Side-chain swaps in a minibinder against a DUF1876 domain-containing protein

The target is a DUF1876 domain-containing protein from Burkholderiales.

Target sequence: MATAAEKELWMNLQEREVGDFRIYAGALDAARGGYTAAVEVHRVRGADQPPEVVFSSDRVSGGHRFEAPAAALRHALDIGHQAIRLREAVAS

Starting binder sequence: SEEEEAEEAAAEEALEAPIMRPFREEIEKFELRYQRSVGNMVGQVQKAKRKARSPADLRARAGFILKQFKGRHKKNPELVKLGERVVEYLINN

A model of the two together, with the target as the first chain:
């Protein structure tokens, strides 16, 4: 079947530093067209400590398909920021 | 398109780098689209190596990249295992 040949299995990935946190965002080609979003938020600790995973989602917004990689990445970054705000709100 | 050709060329360049020689024959057994996906992952990991400030930082950065690669290829366990081996190799070299 030529279905996979119509779509490359490409990854567009970004990082964003927010205080002690790092947001990892991904926009991945969807099999049926468009891009899906993924996000992971870590609390970055000392050089010899593995980071703490604060939030992780492989199917942002239920697997919503975005028309462009930039849109998927922006949405993933927004969700990452929200997760950080929620984490900090609970700590207060 | 010119952008698509540039991205494909970068992925091919990543696979052709001398560091990838141990895996080249094994990668070539897969269809071209999967080879290009491996090239994309390798390029991302090599970029992470240049950014990382410590071994733990590198493993965190590479971990996300590999996670996305494994999720995309979950139906192809041979490719998933290859990705794991390649990432571990790149982190250590």
């Amino acid at each position: 079947m030529a279905t996979a040949a119509e779509k490359e299995l490409w990854m567009n990935l970004q990082e964003r530093e927010v205080g002690d946190f790092r947001i990892y965002a991904g926009a991945l080609d969807a099999a049926r067209g468009g891009y899906t979003a993924a996000v992971e938020v870590h609390r970055v600790r000392g050089a010899d400590q593995p980071p703490e995973v604060v939030f992780s989602s492989d199917r942002v917004s239920g697997g919503h398909r975005f028309e462009a990689p930039a849109a998927a990445l922006r949405h993933a970054l927004d969700i990452g920021h929200q997760a950080i705000r929620l984490r900090e709100a609970v700590a207060s | 398109s010119e952008e698509e050709e540039a991205e494909e060329a970068a992925a091919e360049e990543a696979l052709e780098a001398p560091i990838m020689r141990p895996f080249r024959e094994e990668i070539e057994k897969f269809e071209l689209r999967y080879q290009r996906s491996v090239g994309n992952m390798v390029g991302q990991v090599q970029k992470a190596k240049r950014k990382a400030r410590s071994p733990a930082d590198l493993r965190a950065r590479a971990g996300f990249i590999l996670k996305q690669f494994k999720g995309r290829h979950k139906k192809n366990p041979e490719l998933v295992k290859l990705g794991e081996r390649v990432v571990e190799y790149l982190i250590n070299n």

All structures and all effects of sequence changes described here come from computational prediction, not measurement.

The first trial is Gln68→Ser in the binder's helix 4, where the glutamine rests against Leu28 on a target strand. The swap is predicted to weaken binding. Serine hardly reaches that leucine, and the binder shifts, losing contacts between its helix 3 and target Leu9. The longer side chain probably helps seat the binder. The starting sequence remains the working design.

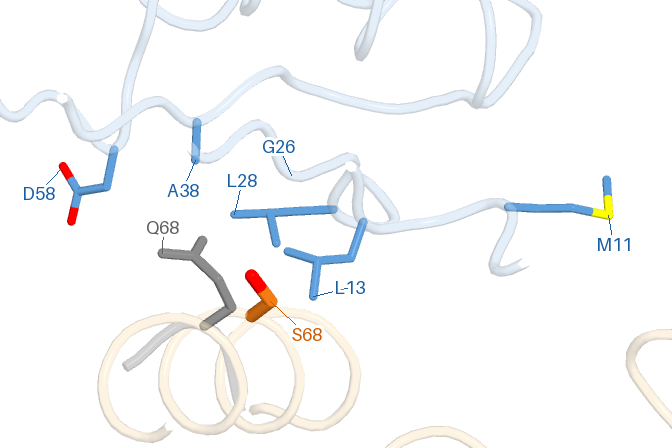
Gln68→Ser, with the old side chain in gray, the new one in orange, and target residues including Met11, Leu13 and Leu28 in blue. Only one of the repeated predictions is pictured each time, with dashes for its possible hydrogen bonds; the description keeps to bonds found in a majority of the models.

Glu4→Trp replaces a helix 1 residue that has no lasting contact with the target. Introduced into the binder, it leaves predicted affinity about the same. The tryptophan meets target Ala2, Lys7 and Trp10, but binder Ser54 and Arg72 lose hydrogen bonds to the target backbone. Gains and losses may cancel, and the swap is not kept.

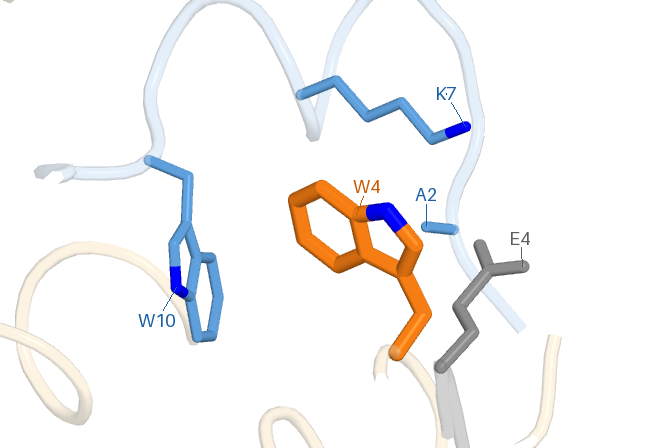
Glu4→Trp near target Ala2, Lys7 and Trp10, with the old binder laid onto the new pose.

Phe64→Val removes a helix 4 ring that lies across the target's strand residues Tyr24, Ala25 and Glu40. In the model, this hurts binding. Valine retains only Tyr24, and binder Met41, Arg61 and Ile65 also lose contacts. A small branched side chain apparently cannot cover the surface that the broad ring spans.

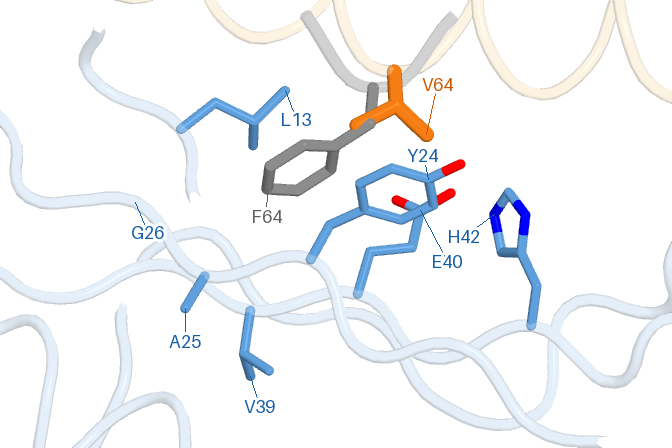
Phe64→Val beside target Tyr24, Ala25 and Glu40.

Tyr34→Trp enlarges a helix 3 ring that leans on Leu9 in a target loop. The variant is predicted to bind about as well as the working design, which stays unchanged. Tryptophan touches the same leucine, suggesting that either ring supplies enough nonpolar surface.

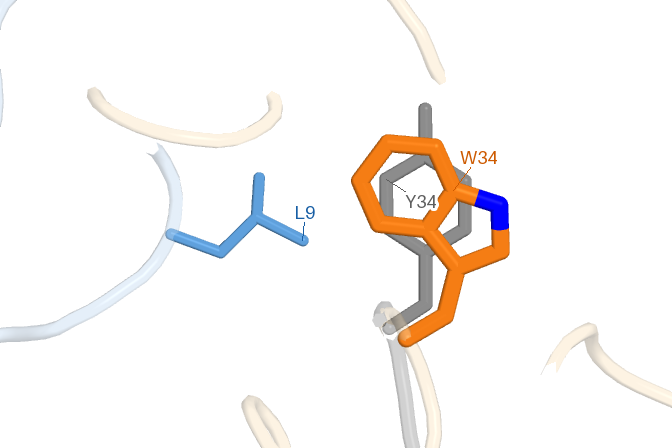
Tyr34→Trp beside target Leu9.

Ala60→His alters a small helix 4 residue in contact with target Pro51. The computed verdict on binding is neutral, and alanine stays. Histidine meets the same proline and finds no new partner, so its extra size and polarity seem to go unused.

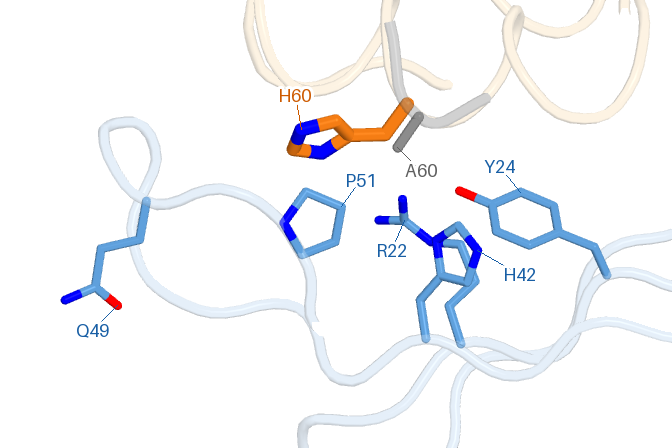
Ala60→His among target Arg22, Tyr24, His42 and Pro51.

Lys67→Gly removes a helix 4 side chain that forms a salt bridge with target Glu40 and a hydrogen bond with target Ser56. The swap weakens predicted binding. Glycine makes no steady contact, and new contacts from binder Gln68 and Arg72 do not compensate. The lost polar pairing is the likely cause, although glycine also tends to destabilize helices.

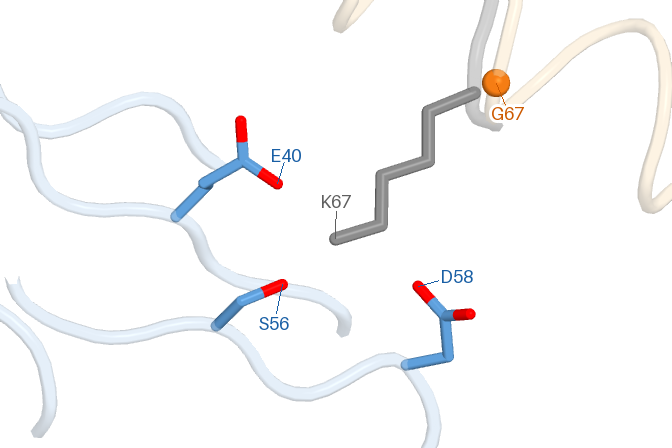
Lys67→Gly opposite target Glu40, Ser56 and Asp58.

Gln68→Phe returns to the glutamine resting on target Leu28. With this swap, the modelled affinity is severely compromised. The ring reaches target Asn12 and Gly26 as well as Leu28, but the binder moves, and its Tyr34 and Ser37 again let go of target Leu9. Since both a smaller and a bulkier residue disturb the pose, this position appears sensitive to fit.

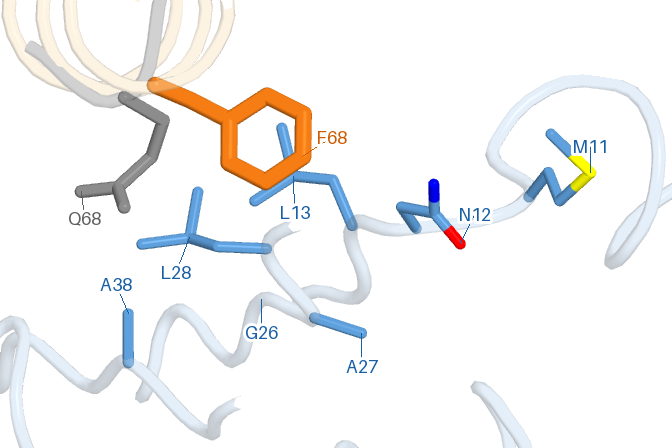
Gln68→Phe among target Asn12, Gly26 and Leu28.

Asn40→Trp changes a helix 3 residue that touches target Trp10 and Met11 and hydrogen-bonds to the latter's backbone. The prediction is that it hurts binding. Tryptophan keeps these contacts and adds target Leu13, yet binder Ser37 loses its bond to the backbone of target Leu9, and binder Met41 parts from target Met11. The bulky ring may keep its neighbors from settling against the target.

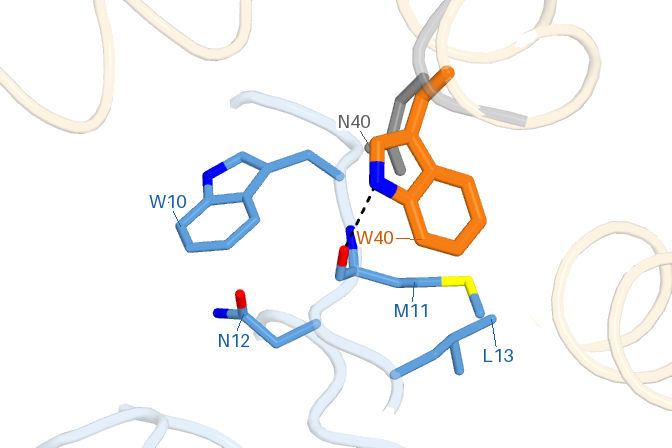
Asn40→Trp along target Trp10, Met11, Asn12 and Leu13.

The next trial combines Glu8→Ala in helix 1 with Ala60→Glu in helix 4. The original Glu8 only grazes target Trp10, while Ala60 touches target Pro51. This variant is predicted to be a better binder than the working design, and both swaps are carried forward. Binder Ala8 remains peripheral, whereas Glu60 forms a salt bridge with target Arg22 and hydrogen bonds with target Tyr24 and His42. A carboxylate suits this cluster of positive charge and hydrogen-bond donors, although this trial alone cannot divide the credit between the swaps.

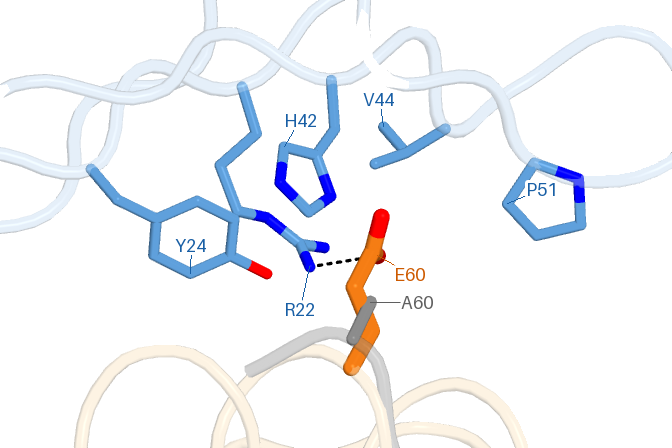
Ala60→Glu among target Arg22, Tyr24, His42 and Pro51.

Arg61→Tyr replaces a helix 4 arginine that pairs with target Glu15 and Glu17 and lies against target Tyr24 and the like-charged Arg22. The computed verdict is strongly unfavorable. The binder can no longer be placed reliably, so the tyrosine's contacts are unknown. The lost salt bridges probably matter much more than any relief of repulsion between the arginines.

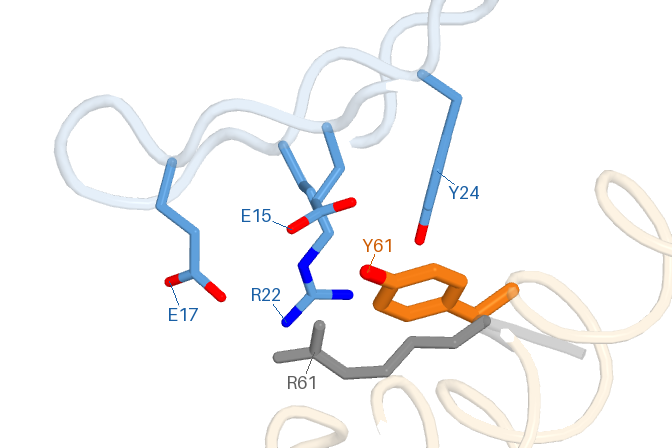
Arg61→Tyr with target Glu15, Glu17, Arg22 and Tyr24.

Glu60→His exchanges the glutamate that engages target Arg22, Tyr24 and His42. The swap greatly weakens predicted binding. Histidine gives up that network and touches target Pro51 instead. Because binder Ala8 is still present, the result points to Glu60 as the source of the earlier gain. It also shows how a residue can be neutral in place of alanine yet costly in place of a well-paired glutamate.

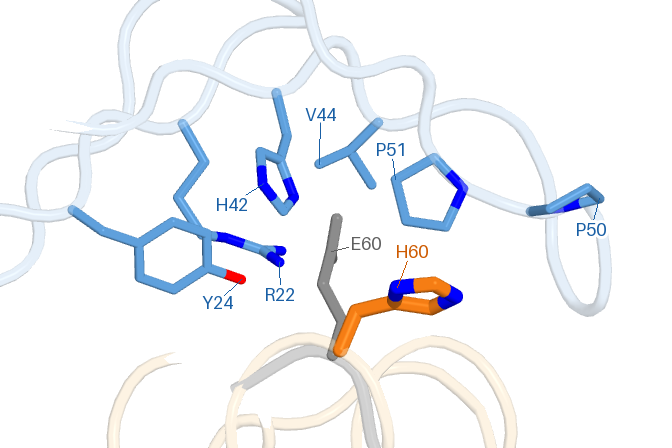
Glu60→His near target Arg22, Tyr24, His42 and Pro51.

Tyr34→Asp and Gln44→Val come together in helix 3. The tyrosine contacts target Leu9, while the glutamine touches target Leu13 and hydrogen-bonds to the backbone of target Met11. Together they give a sharply reduced predicted affinity. Aspartate finds no stable partner, and valine, whose side chain cannot hydrogen-bond, only brushes Leu13. Binder Ser37 also loses its bond to the target backbone. Lost nonpolar cover and lost hydrogen bonds are both plausible causes, and neither swap can be singled out.

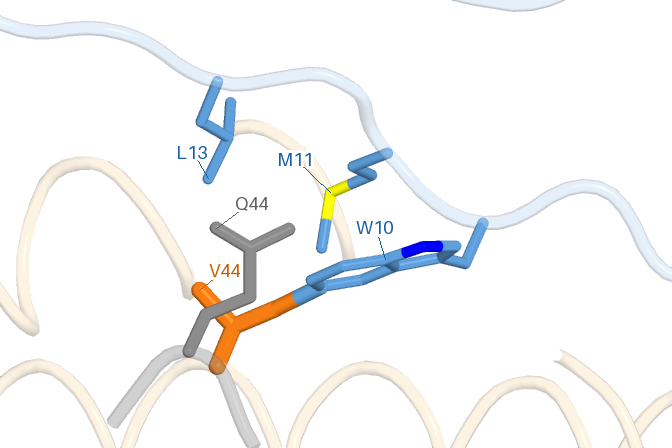
Gln44→Val beside target Trp10, Met11 and Leu13.

Ile65→Val in helix 4 is paired with Ile91→Leu in helix 5. The first isoleucine touches target Leu13, and the second has no regular target contact. The pair seems binding-neutral in the model and is not kept. Valine still reaches Leu13 and binder Leu91 stays off the interface, so these conservative swaps appear to disturb little.

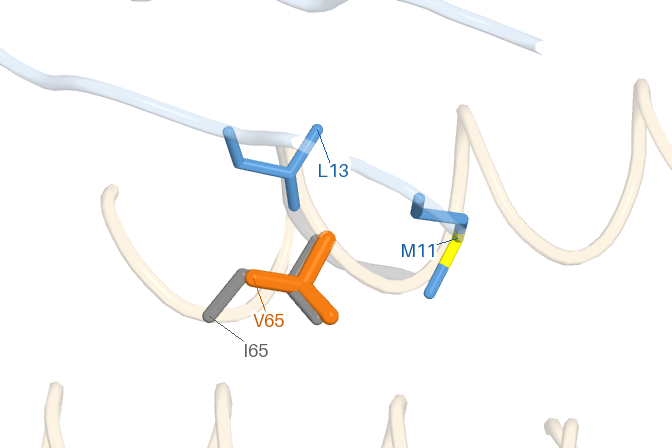
Ile65→Val beside target Met11 and Leu13.

Gly71→Leu adds a side chain at a helix 4 position with no steady hold on the target. The variant is expected to bind better than the working design, and it takes over that role. Leucine reaches target Leu28 and Asp58. It probably fills unused space with nonpolar surface, and it may also steady the helix.

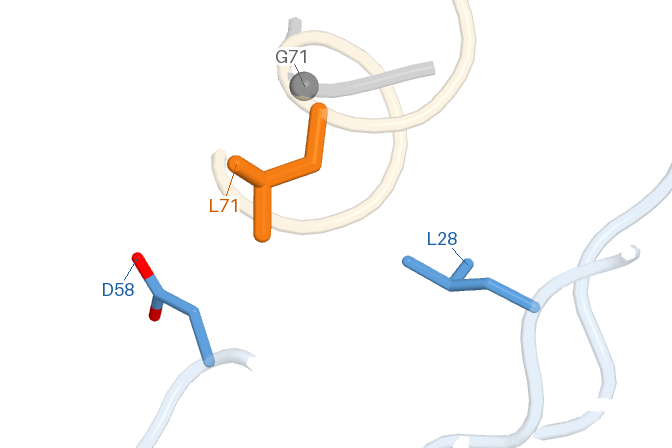
Gly71→Leu opposite target Leu28 and Asp58.

Arg72→Leu changes the adjacent binder residue, which lies against target Leu9 and forms a salt bridge with target Asp29. The predicted effect on binding is favorable, and the swap joins the working design. Leucine sits against target Leu9 and Trp10. A compact hydrophobic group apparently suits this patch well enough to outweigh losing both the salt bridge and the contact between binder Leu71 and target Leu28.

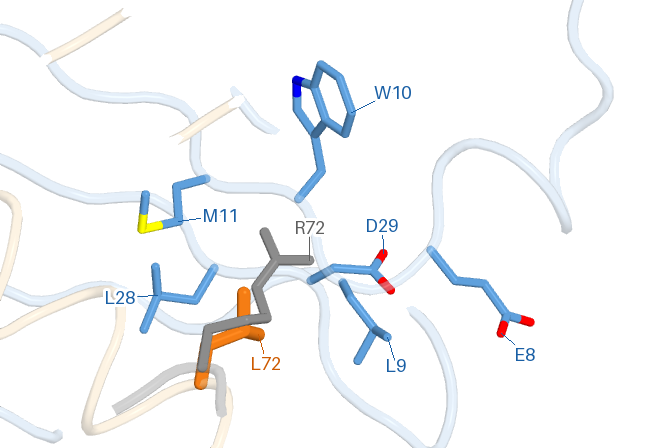
Arg72→Leu among target Leu9, Trp10 and Asp29.

Asn40→Gln lengthens the helix 3 amide that touches target Trp10 and bonds to the backbone of target Met11. The swap has no appreciable effect on predicted binding and is not kept. Glutamine preserves that hydrogen bond and adds packing against Met11, while binder Gln44 loses its own bond to the same backbone. Either amide seems to fit where tryptophan does not.

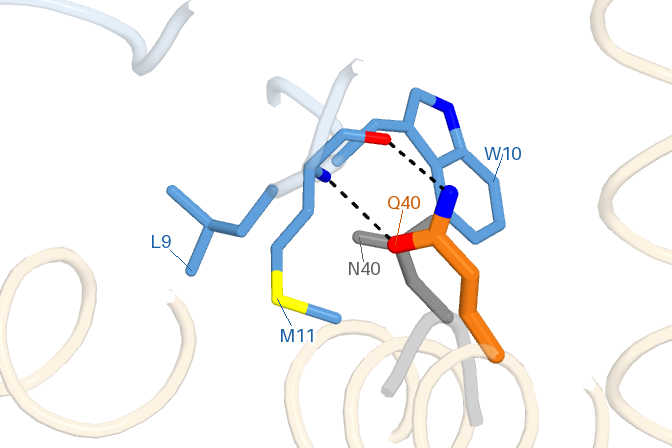
Asn40→Gln along target Leu9, Trp10 and Met11.

The best design of the series carries Glu8→Ala, Ala60→Glu, Gly71→Leu and Arg72→Leu. Its interface is modelled with confidence, and it is predicted to bind far better than the starting design.

Final binder sequence: SEEEEAEAAAAEEALEAPIMRPFREEIEKFELRYQRSVGNMVGQVQKAKRKARSPADLRERAGFILKQFKLLHKKNPELVKLGERVVEYLINN

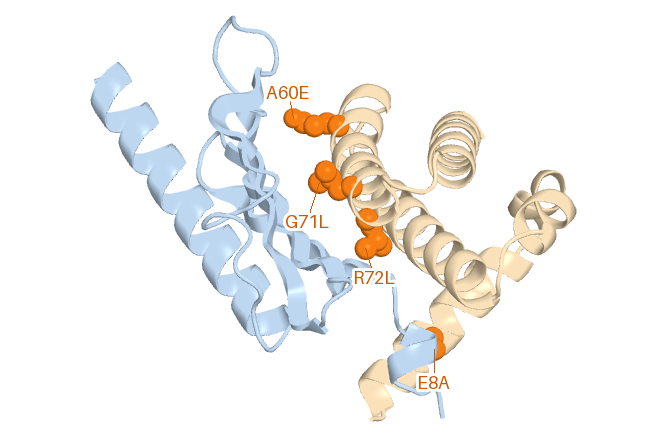
The whole final complex, with the target in pale blue, the binder in pale orange and the side chains that differ from the start as orange spheres.

The predictions favor a binder whose helices 3 and 4 match both the charged and the nonpolar parts of the target's strands and adjoining loops. For the charged part, they favor glutamate at binder position 60 facing target Arg22 and His42, arginine at 61 facing target Glu15 and Glu17, and lysine at 67 facing target Glu40 and Ser56. For packing, they favor a broad ring at 64 over target Tyr24 and Ala25, leucine at 71, and leucine at 72 against target Leu9 and Trp10. Tyrosine or tryptophan serves at 34, and isoleucine or valine at 65. Binder Ser37, Asn40 and Gln44 hydrogen-bond to the target backbone at Leu9 and Met11, with either amide acceptable at 40.

The predictions disfavor stripping the charges from binder positions 60, 61 and 67, shrinking Phe64, or giving up Tyr34 and Gln44 together. They also prefer glutamine at 68 to either serine or phenylalanine, and an amide at 40 to tryptophan. At those two positions, a large ring reaches more of the target, but at the expense of contacts made by the rest of the binder.